# Engineering a nanobody against a MarR-type protein

The target is an HTH marR-type domain-containing protein from Streptosporangiales.

Target sequence: MTRGAQTRPGQGRARAYHRDVTTPSSAEPAVWRTLLRAQVLISRRLQALLLAEHDLALGSYEVLRHLGESPNGKLRMNDLADRVLLSRSGLTRLVDRMQREGLVARASCASDARGLFAVLTPAGRARLDAATPTYQQAVREYLLSRLDQDDLEQFGVILDKLADEPACVP

Starting nanobody, numbered sequentially along the chain: EVQLVESGGGLVQPGGSLTLSCAASGFTFSTYNMAWYRQAPGKKRELVAFIDTDGLTAYMDSVKGRFTISRDNAKNSVYLQMNSLRAEDTAVYYCAAYHYKSGLDSWGQGTLVTVSS

Structure prediction before any mutation:
């Protein structure tokens, strides 16, 4: 006598919610929130390390890194904002602070009225070079040690689907 | 053996003008960004003006409209035209060169600018 207390009429309702592949599931919002949380946690760890060892905020390091990776050590302000994932106003405040510290300069060209640039200074280059080994080691320790080779390969495939366009600056 | 030699400093009255020059040698001048810095007594050395290899310029706020940086790659020289000088502009002015990729930072010995009556 087991009417299988688990085989009640709710079986049909349980099947109605048990769809993983072809329709959105209740896990969908959790995945998105977990992605955001992981980014925040990793960024906080990088920030703490950069501040402790170099007195350099992560956002400031990211500005320096993107400028240092560009061909001539400069980027248009709009292009820099896109790369560091800040609003233009958020970037302006960050660059103001970095300019006061002598790490970045704003530059313009008379022939391009909308061509405001951020430029890496000699002091900014020196700060970038000093902090980069710490940053690279931290990325290896905080992110890559948490994932095995299969995880990394699958994560790369997933991220490529999400970011399937070239990182370009006009 | 990078060498940067500043000249043109001196004593000038408020409202006056000076042109600083910096002659460079020992590197391929046209591939380097050039800058003028200044240091007043008891203060940090600060960026005054900057010019990159493409002719982009930047100025600190207090000198915009009064100072003009320029370069002449044929003469391996960078200039700072200083107009409407104020007492606050009194400082030792330094020429600096750097390449964004190498991070090399080279300085001249400086030239004194004194603005007083």
């Amino acid at each position: 006598m087991t009417r299988g207390a688990q085989t009640r009429p709710g079986q049909g309702r349980a099947r109605a919610y048990h769809r993983d592949v072809t329709t959105p599931s209740s896990a969908e919002p959790a995945v998105w929130r977990t992605l955001l949380r992981a980014q925040v946690l990793i960024s906080r760890r990088l920030q703490a390390l950069l501040l402790a060892e170099h007195d350099l905020a992560l956002g400031s390091y990211e500005v320096l890194r993107h400028l240092g990776e560009s061909p001539n050590g400069k980027l248009r302000m709009n292009d820099l904002a896109d790369r560091v994932l800040l609003s233009r106003s958020g970037l302006t405040r960050l660059v103001d602070r970095m300019q006061r510290e002598g790490l970045v300069a704003r530059a313009s060209c008379a022939s391009d009225a909308r061509g405001l640039f951020a430029v890496l200074t000699p002091a900014g280059r020196a700060r970038l070079d000093a902090a980069t080994p710490t940053y690279q080691q931290a990325v290896r320790e905080y992110l890559l040690s948490r994932l095995d080779q299969d995880d990394l390969e699958q994560f790369g495939v997933i991220l490529d689907k999400l970011a399937d366009e070239p990182a370009c600056v006009p | 053996e990078v060498q940067l030699v500043e000249s043109g400093g001196g004593l000038v009255q408020p409202g006056g003008s000076l042109t600083l020059s910096c002659a460079a040698s020992g590197f391929t001048f046209s591939t380097y960004n050039m800058a003028w810095y200044r240091q007043a007594p008891g203060k940090k050395r600060e960026l005054v003006a900057f010019i990159d290899t493409d002719g982009l310029t930047a100025y600190m706020d207090s000198v915009k409209g009064r100072f003009t940086i320029s370069r002449d790659n044929a003469k391996n020289s960078v200039y700072l035209q200083m107009n409407s000088l104020r007492a606050e502009d009194t400082a030792v002015y330094y020429c600096a060169a750097y390449h964004y990729k190498s991070g090399l930072d080279s300085w001249g010995q400086g030239t004194l600018v004194t603005v007083s009556s």

All structures and binding outcomes here are computer predictions, not measurements.

## Trial 1: D54->Y + T57->L + Y98->R

The binder is changed by D54->Y + T57->L + Y98->R, and predicted binding suffers. Originally, D54 in CDR2 forms a salt bridge with target K74, and T57 shares a backbone hydrogen bond with target S108. In CDR3, Y98 hydrogen-bonds to the target's L120 backbone and rests against T121 and P122. The variant cannot be placed reliably, and no single substitution can be blamed.

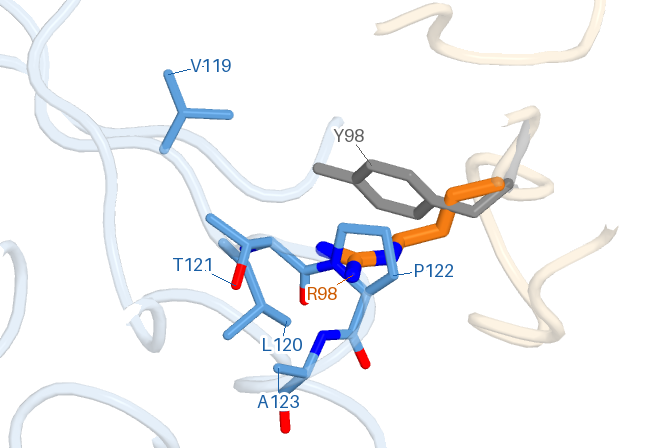
Y98->R overlaid on the earlier pose near target L120 to P122, with the old side chain gray, the new one orange and target residues blue. Dashes in these pictures mark polar contacts in a single prediction; the description keeps to bonds found in a majority of the models.

## Trial 2: F50->Y

For predicted binding, F50->Y is inconsequential. Either ring at this CDR2 position lies against target V119, so the added hydroxyl seems merely tolerated. Binder K101 gains a backbone hydrogen bond to target R125 without net benefit, and F50 stays.

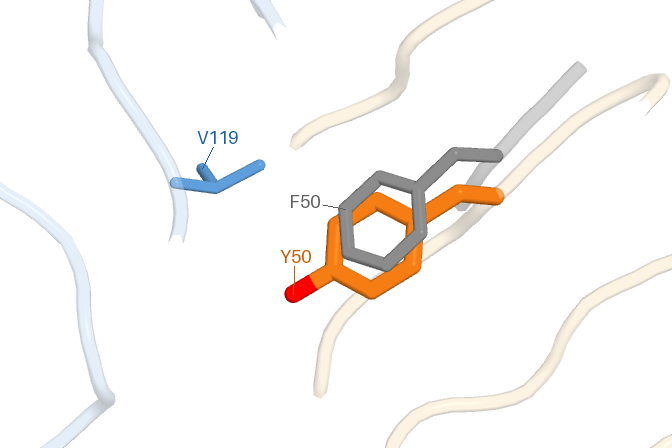
F50->Y beside target V119.

## Trial 3: Y98->M

With Y98->M, predicted binding is weaker than in the best design so far, still the starting nanobody. Methionine has neither the ring that meets target T121 and P122 nor a hydroxyl to offer the L120 backbone. Either loss could matter, but the variant's placement is too uncertain to tell.

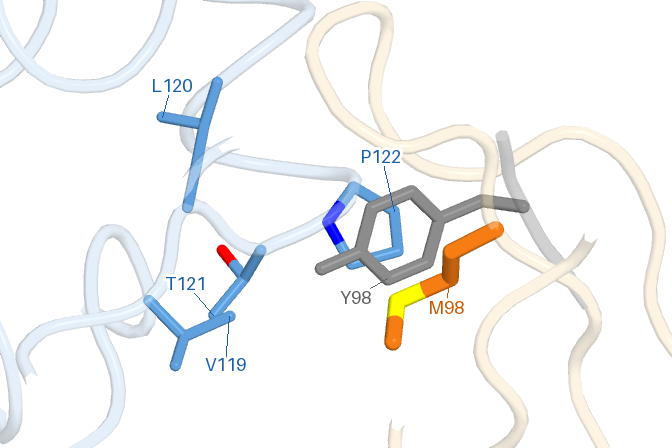
Y98->M overlaid on the earlier pose near target V119 to P122.

## Trial 4: Y100->R

The binder receives Y100->R, and the predicted result is impaired binding. Y100 in CDR3 lies along the target's P71, N72 and G73 loop, hydrogen-bonds to the P71 backbone, and uses its own backbone to bond with target R125. No dependable arrangement emerges with arginine, whose positive charge may be unwelcome near R125. Y100 stays.

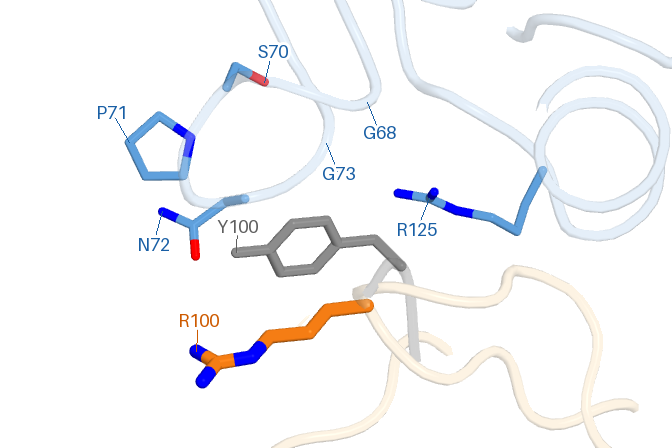
Y100->R overlaid on the earlier pose near target P71 to G73 and R125.

## Trial 5: G55->D

For modelled binding, G55->D is beneficial. Neither residue at this CDR2 position makes a lasting target contact, and binder Y98 loses its hydrogen bond to target L120, so the contacts do not explain the gain. D55 is carried forward.

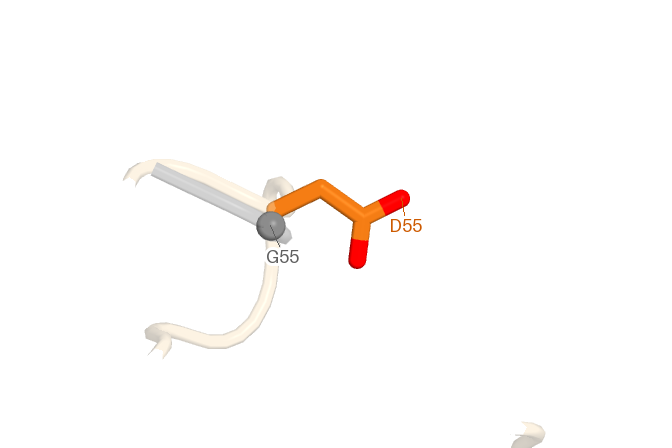
G55->D, with no target residue close enough to draw.

## Trial 6: A58->G

With A58->G, predicted binding improves on the best design so far. Alanine at this CDR2 position sits against target A107, whereas glycine only grazes R106 and A107. Meanwhile, binder F50 gains contact with target A105 and A107. Removing a methyl group may let the nearby ring settle closer to the target strand. G58 is kept.

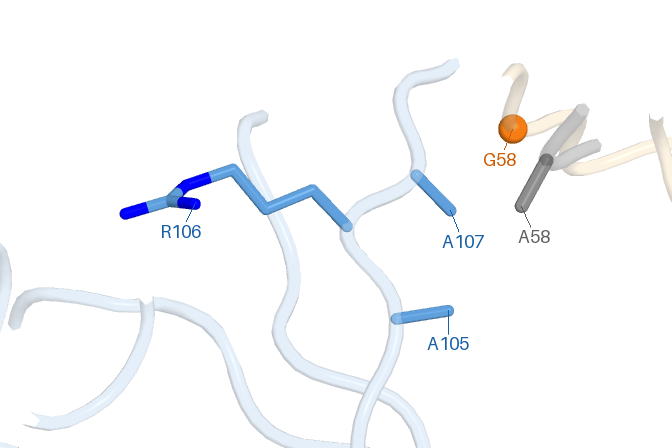
A58->G facing target A105 to A107.

## Trial 7: F50->Q + L56->Y + G58->L

The binder is changed by F50->Q + L56->Y + G58->L, and predicted binding falls sharply. Beforehand, F50 covers target A105 to A107 and V119, while L56 nestles among target K74, S108, C109 and F117. The variant has no trustworthy placement. Polarity at 50 or bulk at 56 or 58 could each spoil a close fit, and all are discarded.

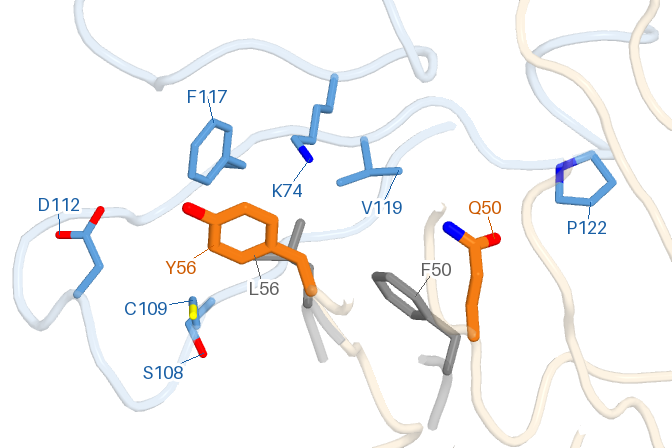
L56->Y and F50->Q near target K74, S108, C109, F117 and V119.

## Trial 8: Y100->F

For computed binding, Y100->F makes little difference. Phenylalanine keeps contact with target N72 and G73, trades P71 for G68, and loses the backbone hydrogen bond to R125. The tyrosine hydroxyl appears dispensable, but without a gain the substitution is not adopted.

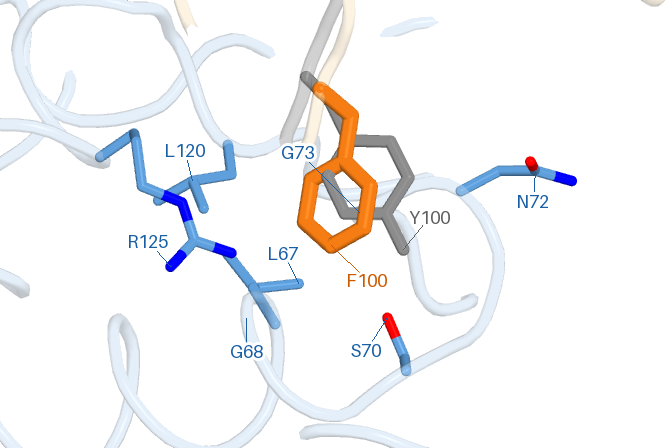
Y100->F near target G68, N72, G73 and R125.

## Trial 9: Y100->R

With Y100->R, now alongside D55 and G58, predicted binding is far weaker than in the best design so far. The ring that lines target P71 to G73 is gone, and the binder's position again becomes uncertain. The CDR2 substitutions evidently do not make arginine acceptable here.

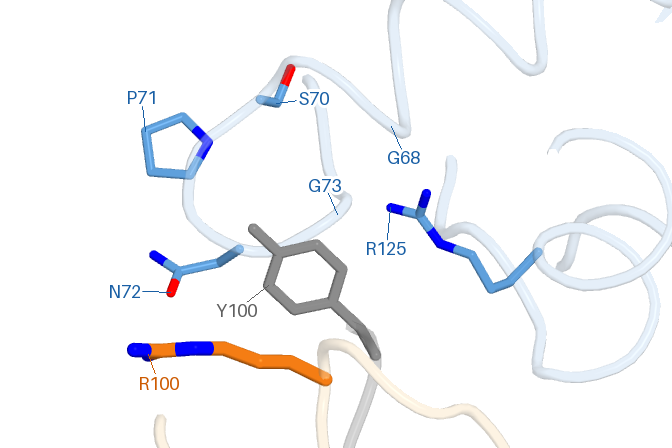
Y100->R laid onto the earlier pose beside target S70 to G73 and R125.

## Trial 10: G58->V

The binder receives G58->V, and a large loss of predicted binding follows. Glycine just brushes target R106 and A107, while the valine variant cannot be positioned reliably. Since even alanine fares worse than glycine, there is probably no room for a branched side chain. G58 stays.

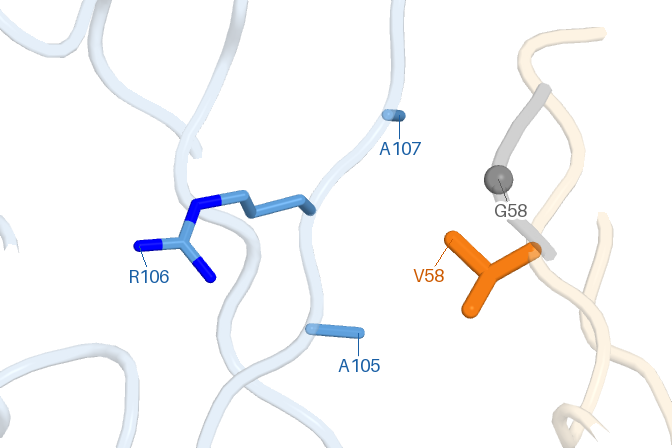
G58->V facing target A105 to A107.

## Trial 11: T57->I + Y100->A + K101->P

For predicted binding, T57->I + Y100->A + K101->P is harmful. I57 preserves the backbone bond with target S108. A100 reaches only target N72, giving up P71, G73 and the bond to R125, and P101 loses lysine's faint contact with R125. The missing ring is a plausible cause, though this trial does not isolate it. The combination is dropped.

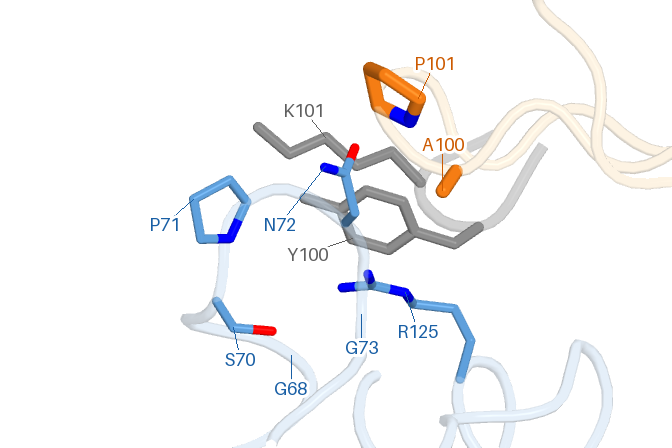
Y100->A and K101->P near target P71 to G73 and R125.

## Trial 12: L56->H

With L56->H, predicted binding is about level with the best design so far. Histidine still lies against target S108, C109 and F117, and replaces leucine's packing against K74 with a hydrogen bond. The exchange seems even, and L56 stays.

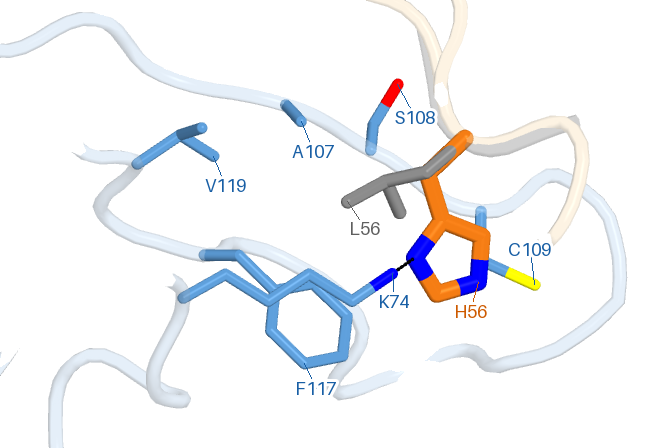
L56->H among target K74, S108, C109 and F117.

## Trial 13: T57->I

The binder is changed by T57->I alone, and predicted binding strengthens. The backbone bond with target S108 persists, and the larger, nonpolar side chain reaches target A110, which may explain the gain. Binder Y100 picks up target V119 while losing P71 and its bond to R125. I57 is kept, and the loss in trial 11 now seems attributable to one or both CDR3 substitutions.

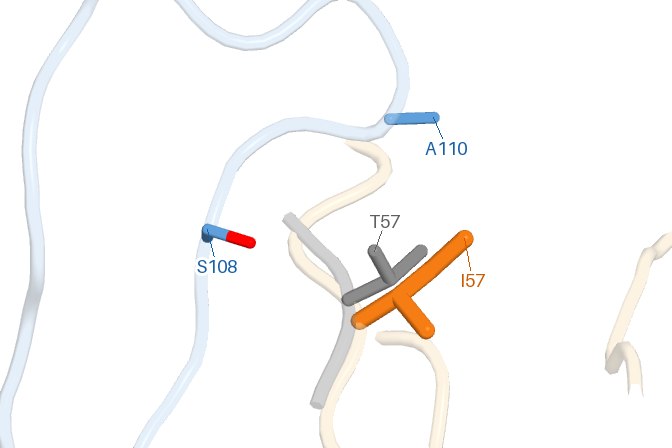
T57->I beside target S108 and A110.

## Trial 14: Y100->F + G103->N + D105->L

For modelled binding, Y100->F + G103->N + D105->L is beneficial. F100 keeps target N72 and G73, leaves V119, and engages P71 and R125, the latter also through a backbone hydrogen bond. N103 rests against target R125, which glycine hardly reached. L105 meets target P122, whereas aspartate had no stable partner.

Binder Y98 also gains a hydrogen bond to target R125, while I57 loses target A110. CDR3 appears better seated against the helix bearing P122 and R125. All three substitutions are carried forward, although this trial cannot divide the credit.

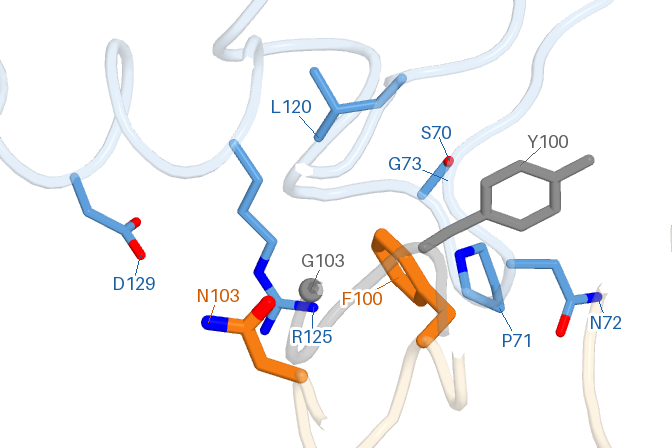
Y100->F and G103->N near target P71 to G73, R125 and D129.

## Trial 15: F100->L

With F100->L, predicted binding is weaker than in the best design so far. Leucine touches target L120 instead of the P71 to G73 loop and R125, and binder Y98 and N103 also lose their hold on R125. Hydrophobicity alone seems insufficient without a broad, flat ring. F100 stays.

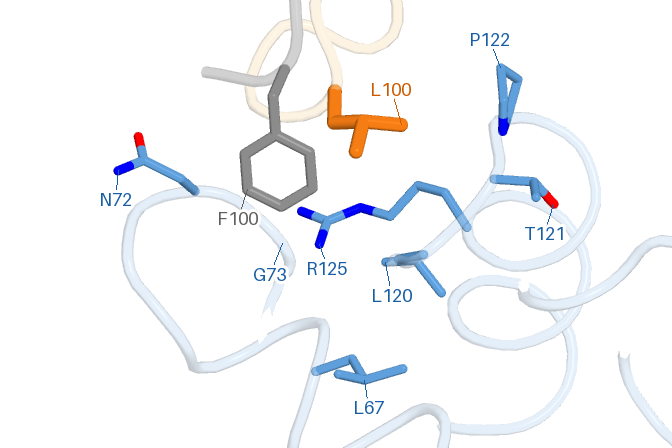
F100->L near target N72, G73, L120 and R125.

## Trial 16: L105->D

The binder undergoes the reversion L105->D, and predicted binding drops steeply. Contact with target P122 disappears, as do the Y98 hydrogen bond to target R125 and the packing of binder F100 and N103 against it. This isolates L105 as important in the current design, perhaps because its nonpolar contact with proline steadies the rest of CDR3. L105 stays.

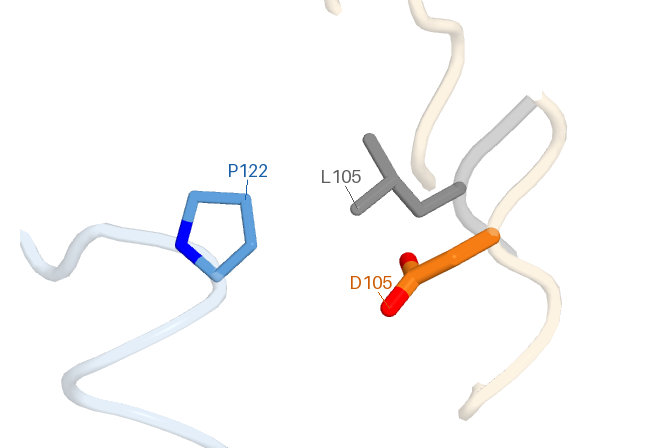
L105->D beside target P122.

## Trial 17: F100->P

For computed binding, F100->P is harmful. Proline only skims target N72 and R125, having neither an aromatic ring to cover the loop nor phenylalanine's backbone freedom. Binder Y98 loses its bond to target R125, and a new contact between binder N103 and target A126 apparently fails to compensate. F100 is retained.

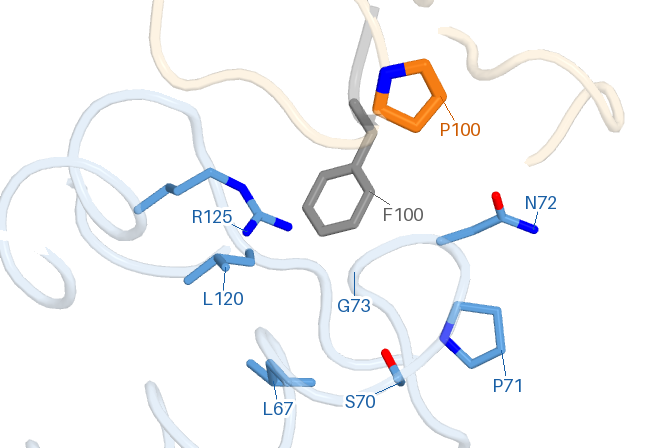
F100->P near target P71 to G73 and R125.

## Trial 18: D52->E

With D52->E, predicted binding is far weaker than in the best design so far. Both acids at this CDR2 position form a salt bridge with target K74, although binder Y98 loses its bond to target R125. The contacts do not fully explain so large a loss; glutamate's extra methylene may shift the binder. D52 stays.

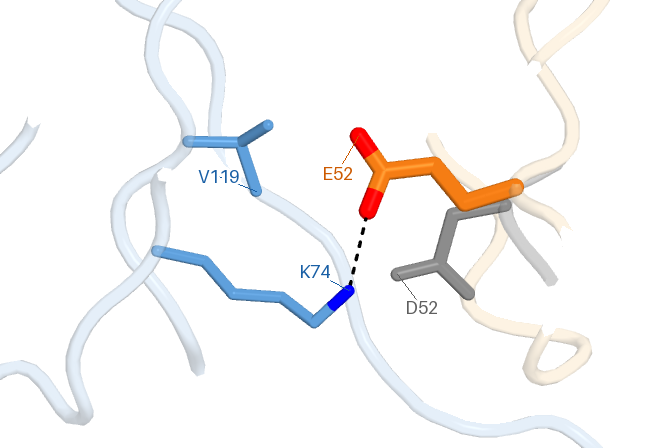
D52->E near target K74 and V119.

## The final design and what the target wants

The best design overall carries G55->D + T57->I + A58->G + Y100->F + G103->N + D105->L. Its interface is modelled with confidence, and its predicted binding is far better than the starting nanobody's.

Final sequence: EVQLVESGGGLVQPGGSLTLSCAASGFTFSTYNMAWYRQAPGKKRELVAFIDTDDLIGYMDSVKGRFTISRDNAKNSVYLQMNSLRAEDTAVYYCAAYHFKSNLLSWGQGTLVTVSS

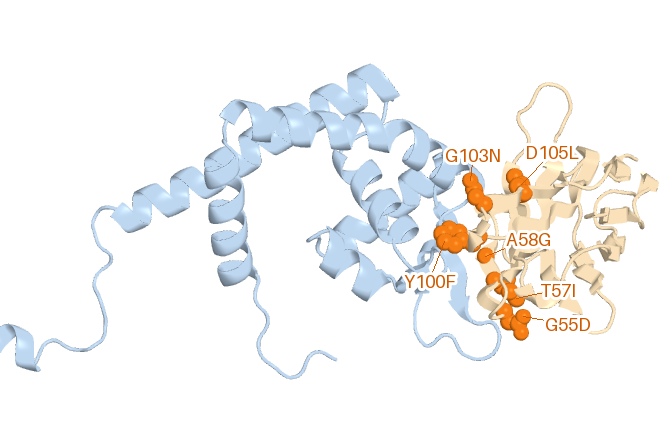
The final complex, with the target pale blue, the binder pale orange and side chains that differ from the start as orange spheres.

In CDR2, the predictions favor a close fit to the target's strands. The binder's aspartates at 52 and 54 pair with target K74, although 54 is never varied alone. An aromatic ring at 50 covers target V119, and leucine or histidine at 56 fits beside target C109 and F117. Isoleucine is preferred to threonine at 57, where the backbone bonds to target S108, and glycine is preferred at 58. Aspartate at 55 helps for reasons the contacts do not reveal.

In CDR3, the predictions favor tyrosine at 98 and leucine at 105 against target P122, with an aromatic ring at 100 along the target's P71 to G73 loop. Binder Y98, F100 and N103 converge on target R125, though N103's separate contribution is untested.

The choices predicted to weaken binding are a longer acid at 52, bulk at 58, methionine at 98, arginine, leucine or proline in place of the ring at 100, and aspartate at 105.